Researcher: The target is a PilT protein domain protein from Chloroflexota.

Target sequence: MRVVLDVNVFVSALISSRGAPRLIVDAWRDEAYALLLSAAILEEMARVLAYPRLAALHGMTAAEVADWLALVREESRIVEPTEQIDISADETDNRYLECAVAGGADYLVTGDKQHLLPLGAFRGIRIVSPATFAALLQIGPA

Starting minibinder: SKKDRIFELFDKPSSLFADILPEEFKEFKEENGGKGISFDDDNNISLDMDGRILILTFDAEEVAAIKKAVA

Here is the predicted structure of the unmutated complex.
Amino acid sequence: MRVVLDVNVFVSALISSRGAPRLIVDAWRDEAYALLLSAAILEEMARVLAYPRLAALHGMTAAEVADWLALVREESRIVEPTEQIDISADETDNRYLECAVAGGADYLVTGDKQHLLPLGAFRGIRIVSPATFAALLQIGPA
Amino acid sequence: SKKDRIFELFDKPSSLFADILPEEFKEFKEENGGKGISFDDDNNISLDMDGRILILTFDAEEVAAIKKAVA
Repeated sequence: MRVVLDVNVFVSALISSRGAPRLIVDAWRDEAYALLLSAAILEEMARVLAYPRLAALHGMTAAEVADWLALVREESRIVEPTEQIDISADETDNRYLECAVAGGADYLVTGDKQHLLPLGAFRGIRIVSPATFAALLQIGPA
Repeated sequence: SKKDRIFELFDKPSSLFADILPEEFKEFKEENGGKGISFDDDNNISLDMDGRILILTFDAEEVAAIKKAVA
């Protein structure tokens, strides 16, 4: 099973050990799915982790964030998208869709109720909330 | 393993974050003139980070504590 995670899922799991995002990230630790990443998504993760209020919470320097993301990259399935997708006004959403298409994702997991979740699916990729995906992980692969 | 090193960051004590987290959101709201934070029915918290929206998802008890702190 191949999955793209919205960066906010990782950030939520980092801040709190409770709730659906943490369950999803713990399932990745336990190899329940292959995490798909692209350079664009890694850049977005770095940028979000650099927000001053989030930096205060995780306590990492910029160099430590770069080292941490290098480990995440090594443990993930790296995708190099070739198709440009431009269906959302939020360009980060388009970067998730590009990665998901190029990597043959089964799921894209996001809390974005405005742009991504209303699509329901995109080219056979199911777009689901963190709560929905966490529930799917607890009943096993469909 | 490399995943174990990744998860050293995630394995922080949850009680420590629970004590800090509501106060961090209260301070965020105060710094944004009493705005820039909103809630929905799916335990999502939206933060307006200078025109960019960060959507964080927590459990219901965490969200309730944050709602109380920012009220």

Modeller: Every structure and outcome here is computed, and none rests on a binding measurement.

Researcher: Which way does affinity move with the binder swaps F17L and E31M?

Modeller: It is predicted to stay put. Binder position 17 leaves target I15, and M31 only grazes target R53, where glutamate made a salt bridge. New contacts elsewhere, including a hydrogen bond from binder D19 to target S17, may compensate. The start remains the working design.

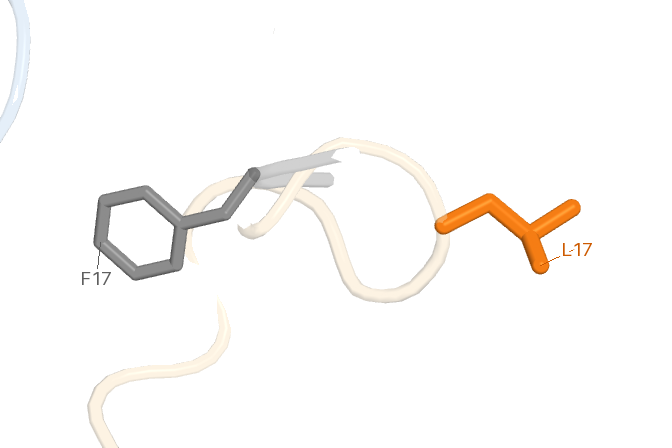
F17L, with the old binder overlaid on the new pose and no target residue near enough to draw; close-ups show old side chains gray, new ones orange and target residues blue. Dashes in these pictures mark polar contacts in a single prediction; the text goes by what most predictions agree on, which may be fewer bonds.

Researcher: Is binding enhanced by F7M, P13L and M49I?

Modeller: Yes, greatly, in the prediction. In the binder's first helix, L13 reaches target L14, L57 and H58, which proline did not, and neighbouring S14 gains hydrogen bonds to target L14 and R22. Replacing proline plausibly steadies the helix while adding hydrophobic contact, though no swap is tested alone. M7 keeps target V25 and R29 but loses W28, and I49 stays against target Y51. This becomes the working design.

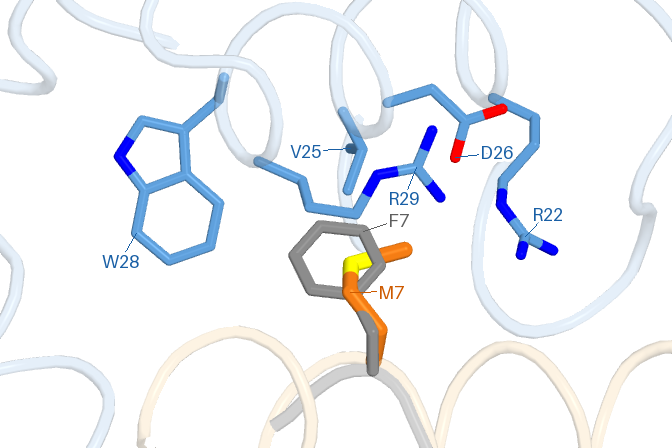
F7M beside target R22, V25, D26, W28 and R29.

Researcher: Would a mutant with D11F and D40G bind less well than the working design?

Modeller: Yes, less well, as modelled. Binder D11 loses its salt bridge to target R22, and loop residue D40 loses its own to target K113. Neither replacement can answer a positive charge, which probably explains the decline.

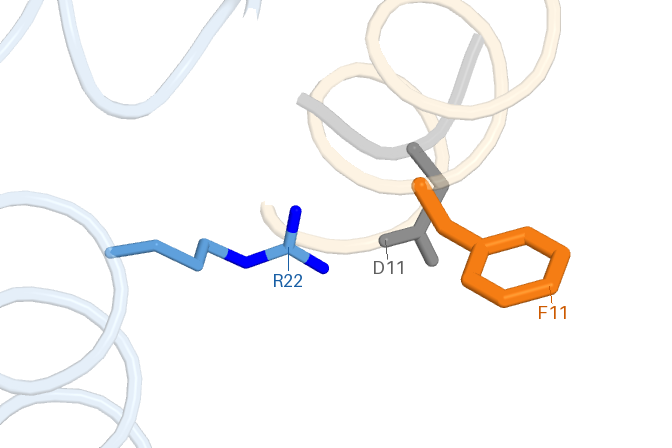
D11F with target R22.

Researcher: Is F10I with L13R expected to keep, gain or lose binding?

Modeller: It is expected to lose a great deal. Binder F10 lies against target A13, L14, V25 and W68; the smaller isoleucine gives up A13 and V25, though it touches R22. R13 trades the leucine's partners for target G59, and binder S14 loses its hydrogen bonds. This patch seems to need well-fitting hydrophobic side chains.

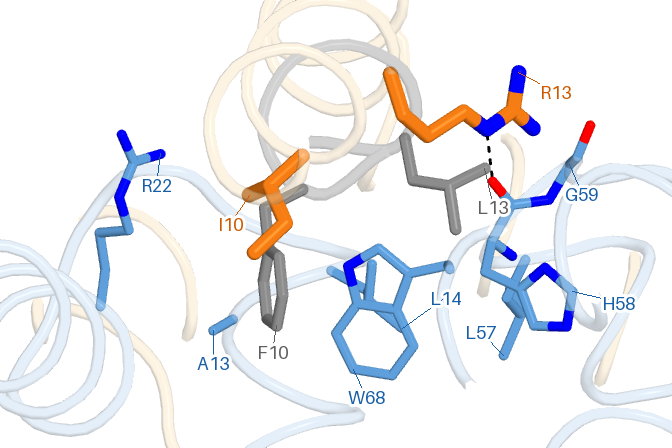
F10I and L13R among target A13, L14, R22, L57, H58, G59 and W68.

Researcher: Should I20Y, E24Q and I55T count as a downgrade?

Modeller: Yes, a predicted downgrade. Binder position 20 stays out of contact, while Q24 replaces a salt bridge to target R53 with hydrogen bonds and meets target L57. On the binder's third strand, I55 rested against target G111 and D112, whereas threonine only brushes that area. Looser packing there may contribute.

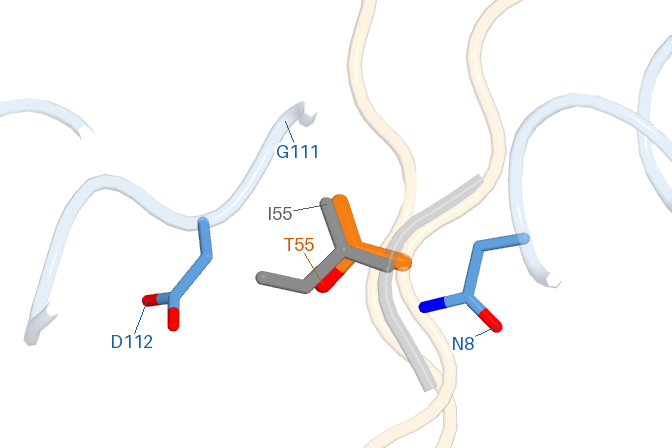
I55T near target N8, G111 and D112.

Researcher: Where does affinity go with E27N and E62D?

Modeller: Nowhere much, by the calculation. Binder N27 gives up a salt bridge to target R53. D62 keeps the hydrogen bond to target S16 and forms a salt bridge with R18, so loss and gain may cancel. The working design stays as it is.

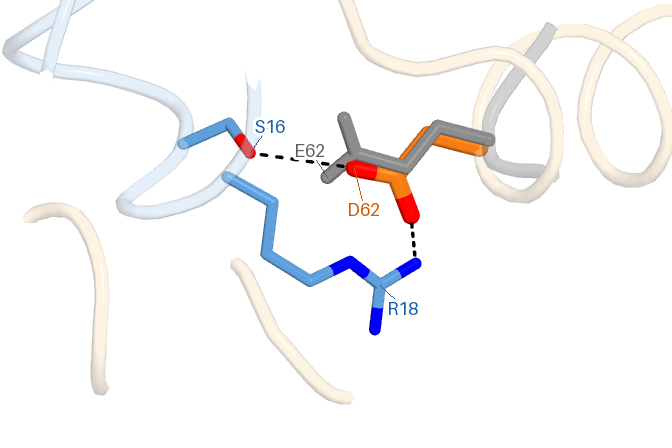
E62D with target S16 and R18.

Researcher: Do L16N, A18S and I55T enhance binding?

Modeller: No, predicted binding is sharply diminished. Binder position 16 loses its faint touch on target L57, and 18 has no partner before or after. T55 exchanges packing against target G111 and D112 for a backbone hydrogen bond to N8. These changes hardly explain so large a drop; the more polar residues might also weaken the binder's first helix.

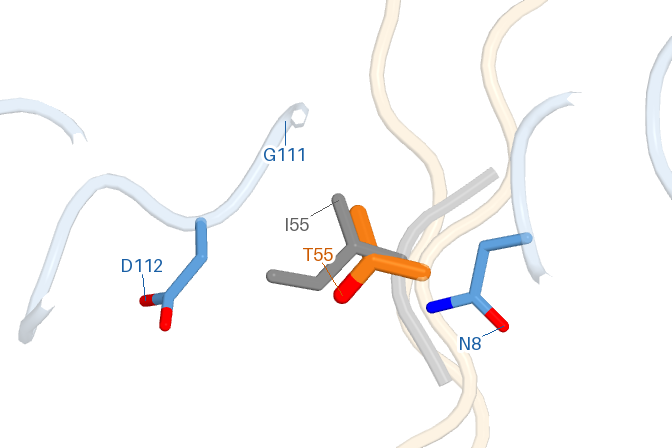
I55T alongside target N8, G111 and D112.

Researcher: Would D11E with E24V bind less well?

Modeller: No, it is predicted to bind better, and it becomes the working design. The contacts don't show why. In this model binder E11 only skims target R22, and V24, in the second helix, has no consistent partner, so both positions lose salt bridges. The one from position 24 to target R53 appears dispensable.

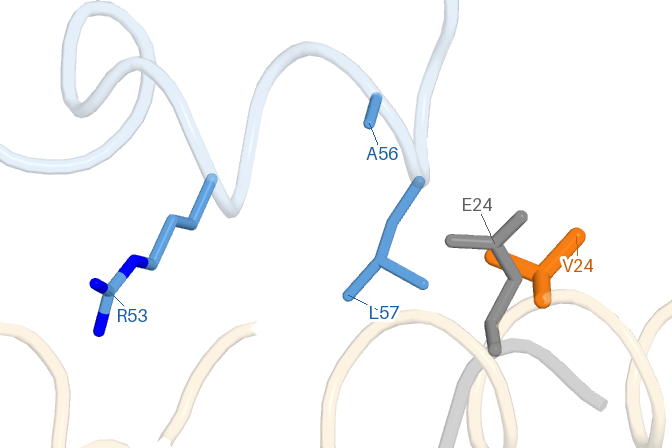
E24V near target R53, A56 and L57.

Researcher: Should E11D with A18E keep, gain or lose binding?

Modeller: It is likely to lose binding, even though binder D11 restores the salt bridge to target R22. E18, like the alanine, stays clear of the target, and binder F58 slips off target S12. The cause is unclear, but an added salt bridge does not guarantee a gain.

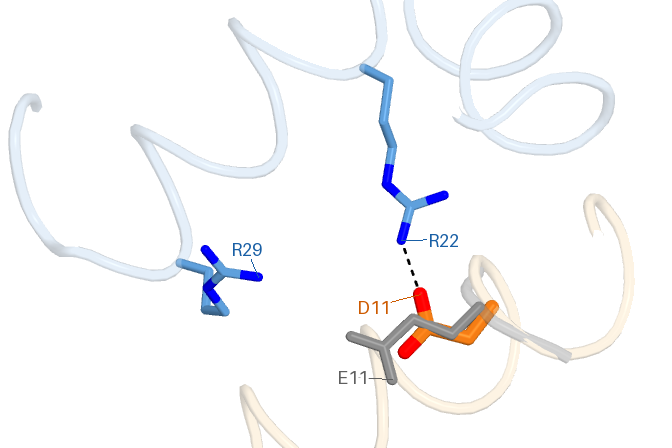
E11D with target R22 and R29.

Researcher: Is the E11W, F17I and N32Y mutant a downgrade?

Modeller: Yes, a large one in the model. Binder W11 leans on target R22 without offering it a negative charge. I17 keeps target L57 and adds I15, while position 32 remains unengaged. Binder S14, L21 and F58 lose contacts with target S16, I15 and S12 respectively, suggesting a poorer fit along that stretch.

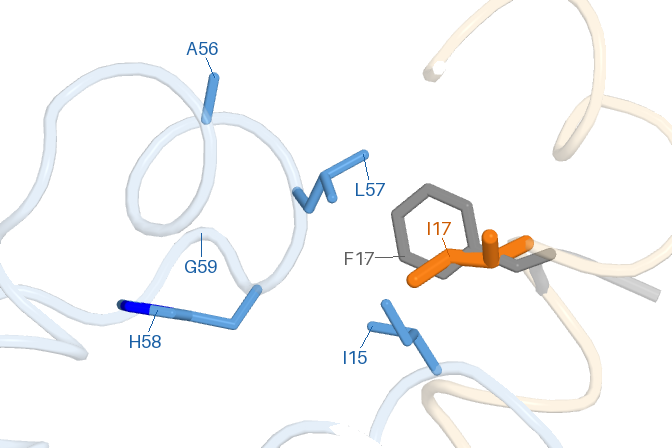
F17I beside target I15, A56, L57, H58 and G59.

Researcher: In which direction do F10E and V24F move affinity?

Modeller: Steeply downward, the prediction says. Binder E10 forms salt bridges with target R22 and R29 and a hydrogen bond to W68, but abandons the ring's hydrophobic contacts and sits near the like charge of target D26. F24 gains contact with target R53 and L57. As with isoleucine, losing the ring at 10 is the likelier cost.

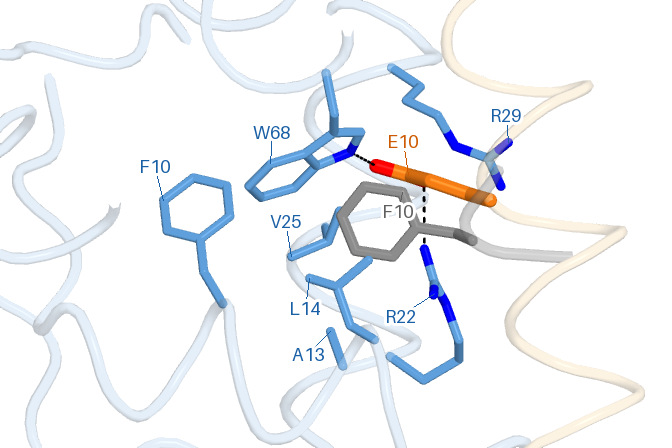
F10E among target F10, A13, L14, R22, V25, R29 and W68.

Researcher: Is binding enhanced with F25V, D50S and E61G?

Modeller: No, it is computed to weaken. Binder positions 25 and 50 have no lasting target partner either way. G61 removes a salt bridge to target R18 and puts a flexible residue in the binder's third helix, and either effect could hurt.

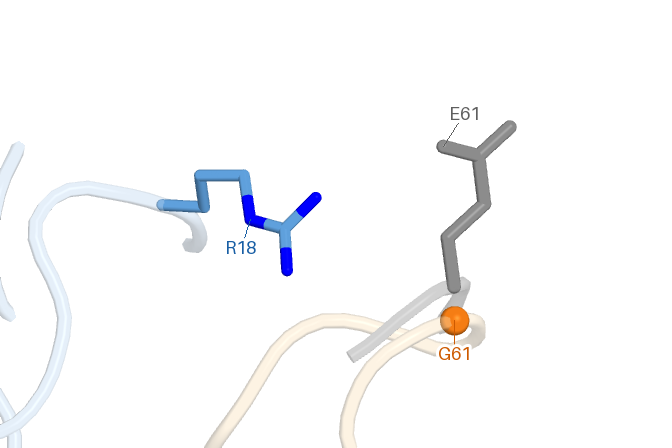
E61G with target R18.

Researcher: Would K2R, E11D and F28K bind less well together?

Modeller: Yes, that is the prediction. Binder R2 keeps the lysine's salt bridge to target E74 and adds one to E75, while D11 again pairs with target R22. Position 28 makes no firm contact here with either side chain. The contacts leave the decline unexplained, although both mutants returning to aspartate at 11 fare worse.

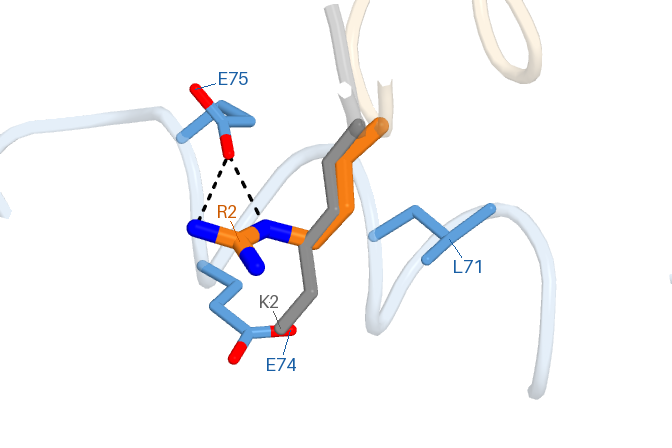
K2R beside target L71, E74 and E75.

Researcher: Are L47N and E61W expected to keep, gain or lose binding?

Modeller: They are expected to lose heavily. Binder W61 merely grazes target R18, with the salt bridge gone, and neighbouring E62 loses its packing against that arginine. Binder position 47 stays off the target, so asparagine there might instead unsettle the binder's own fold.

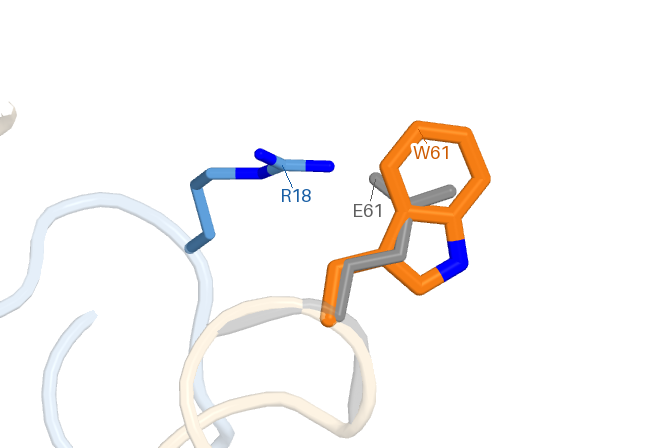
E61W with target R18.

Researcher: Would F25L, N44Y and E61Y be a downgrade?

Modeller: Yes, a large predicted downgrade. Binder Y44 meets target G111 and K113 more fully than asparagine did, and L25 has no partner. Y61 forfeits the salt bridge to target R18. Glycine, tryptophan and tyrosine at 61 all accompany losses, which points to the charge mattering, though other swaps always come along.

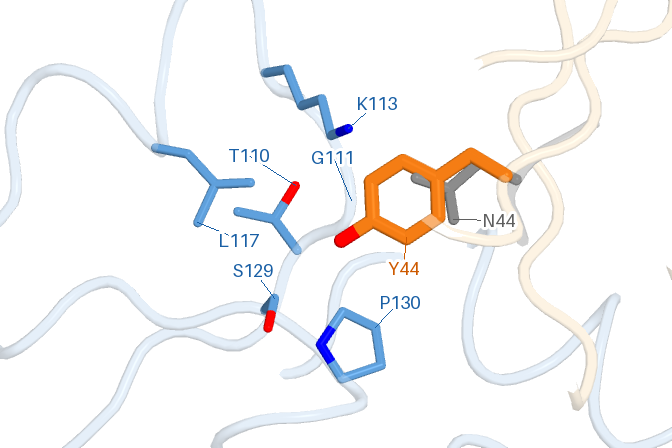
N44Y near target T110, G111, K113, L117, S129 and P130.

Researcher: What happens to affinity with L9V and I55L?

Modeller: It is predicted to rise, making this the working design. Binder V9 keeps the leucine's partners, target M60 and W68. L55 settles against target G111, which isoleucine only skirted in the preceding working design. Binder I49 also gains target R53, and binder L56 gains I15, so the strands may be sitting more snugly.

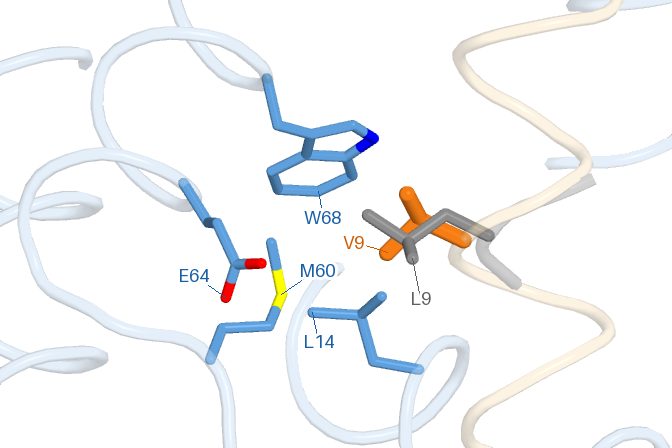
L9V beside target L14, M60, E64 and W68.

Researcher: Do I6W, F17L and D59Y enhance binding?

Modeller: No, modelled binding falls sharply. Binder I6 nestles among target W28, W68, L71, V72 and E75. Tryptophan, probably too bulky, shifts toward M60, E64 and D67, losing W28, V72, E75 and a backbone hydrogen bond to W68. Binder L17 holds target I15, L57 and H58 only loosely, and Y59 stays against target R18 without the salt bridge.

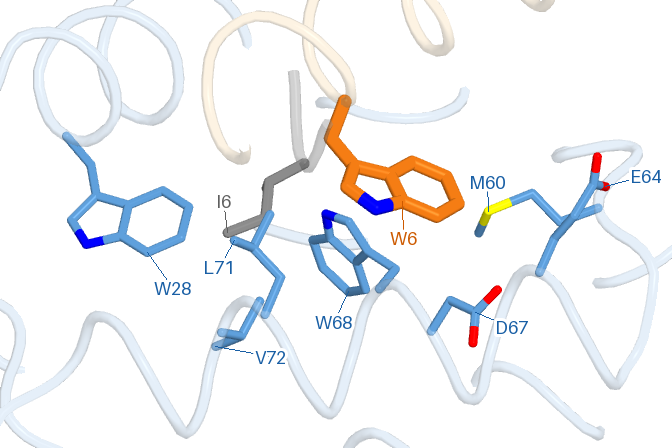
I6W among target W28, M60, E64, D67, W68, L71 and V72.

Researcher: Would L55S with T57M bind less well?

Modeller: Yes, according to the model. Binder M57 retains the backbone hydrogen bond to target S12 and contact with P21, and adds P130. S55 swaps packing against target G111 for a backbone hydrogen bond to N8. Together with the threonine mutants, this suggests that a small polar residue serves position 55 poorly.

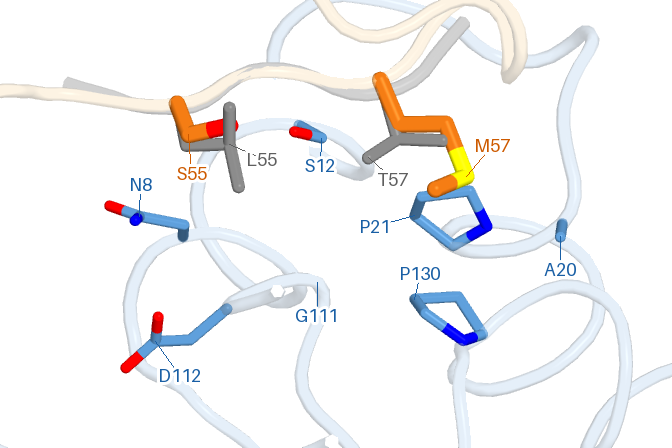
T57M and L55S near target N8, S12, A20, P21, G111, D112 and P130.

Researcher: Will E11F with D42N keep, gain or lose binding?

Modeller: It is predicted to lose binding. In the working design's model, binder E11 does form a salt bridge with target R22, and D42 forms one with target K113. Both neutral replacements make only glancing contact, so lost charge pairing is a reasonable explanation.

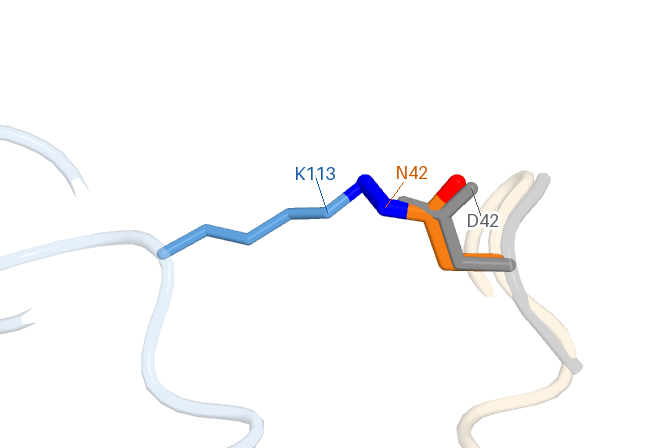
D42N with target K113.

Researcher: Which design is best overall?

Modeller: The one carrying F7M, L9V, D11E, P13L, E24V, M49I and I55L. It is predicted to bind far better than the start, with a confidently modelled interface.

Final sequence: SKKDRIMEVFEKLSSLFADILPEVFKEFKEENGGKGISFDDDNNISLDIDGRILLLTFDAEEVAAIKKAVA

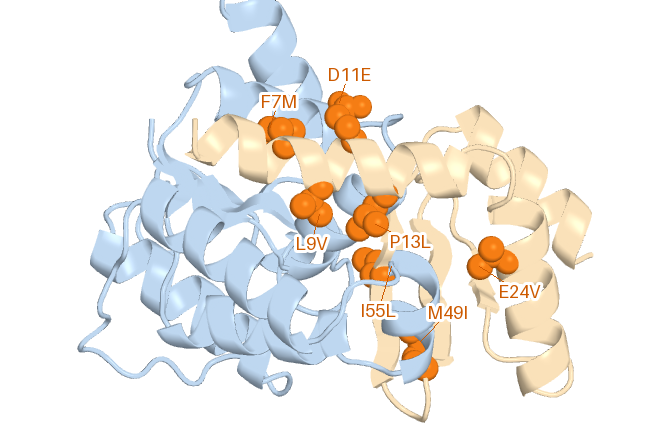
The whole final complex, with the target pale blue, the binder pale orange and side chains that differ from the start as orange spheres.

Researcher: What does this target want from a binder?

Modeller: The predictions favor a helix with a closely fitted hydrophobic face. Binder I6 sits by target W28, W68 and V72, V9 by M60, F10 by A13, L14 and V25, and L13 by L14 and H58. Beside them, binder S14 hydrogen-bonds to target L14 and R22.

On the binder's third strand, they favor leucine at 55 against target G111, hydrophobic L54 and L56 over target V11, and the backbone hydrogen bond from 57 to target S12. They also favor acids facing the target's basic residues: glutamate at 11 for R22, aspartates at 40 and 42 for K113, and D59 and E61 for R18. Individual salt bridges to target R53 look more expendable.

The predictions disfavor proline or arginine at binder position 13, tryptophan at 6, losing the ring at 10, small polar residues at 55, and aromatics in place of the acids at 11, 59 and 61. Since the swaps always come in groups, each single-position preference remains an inference.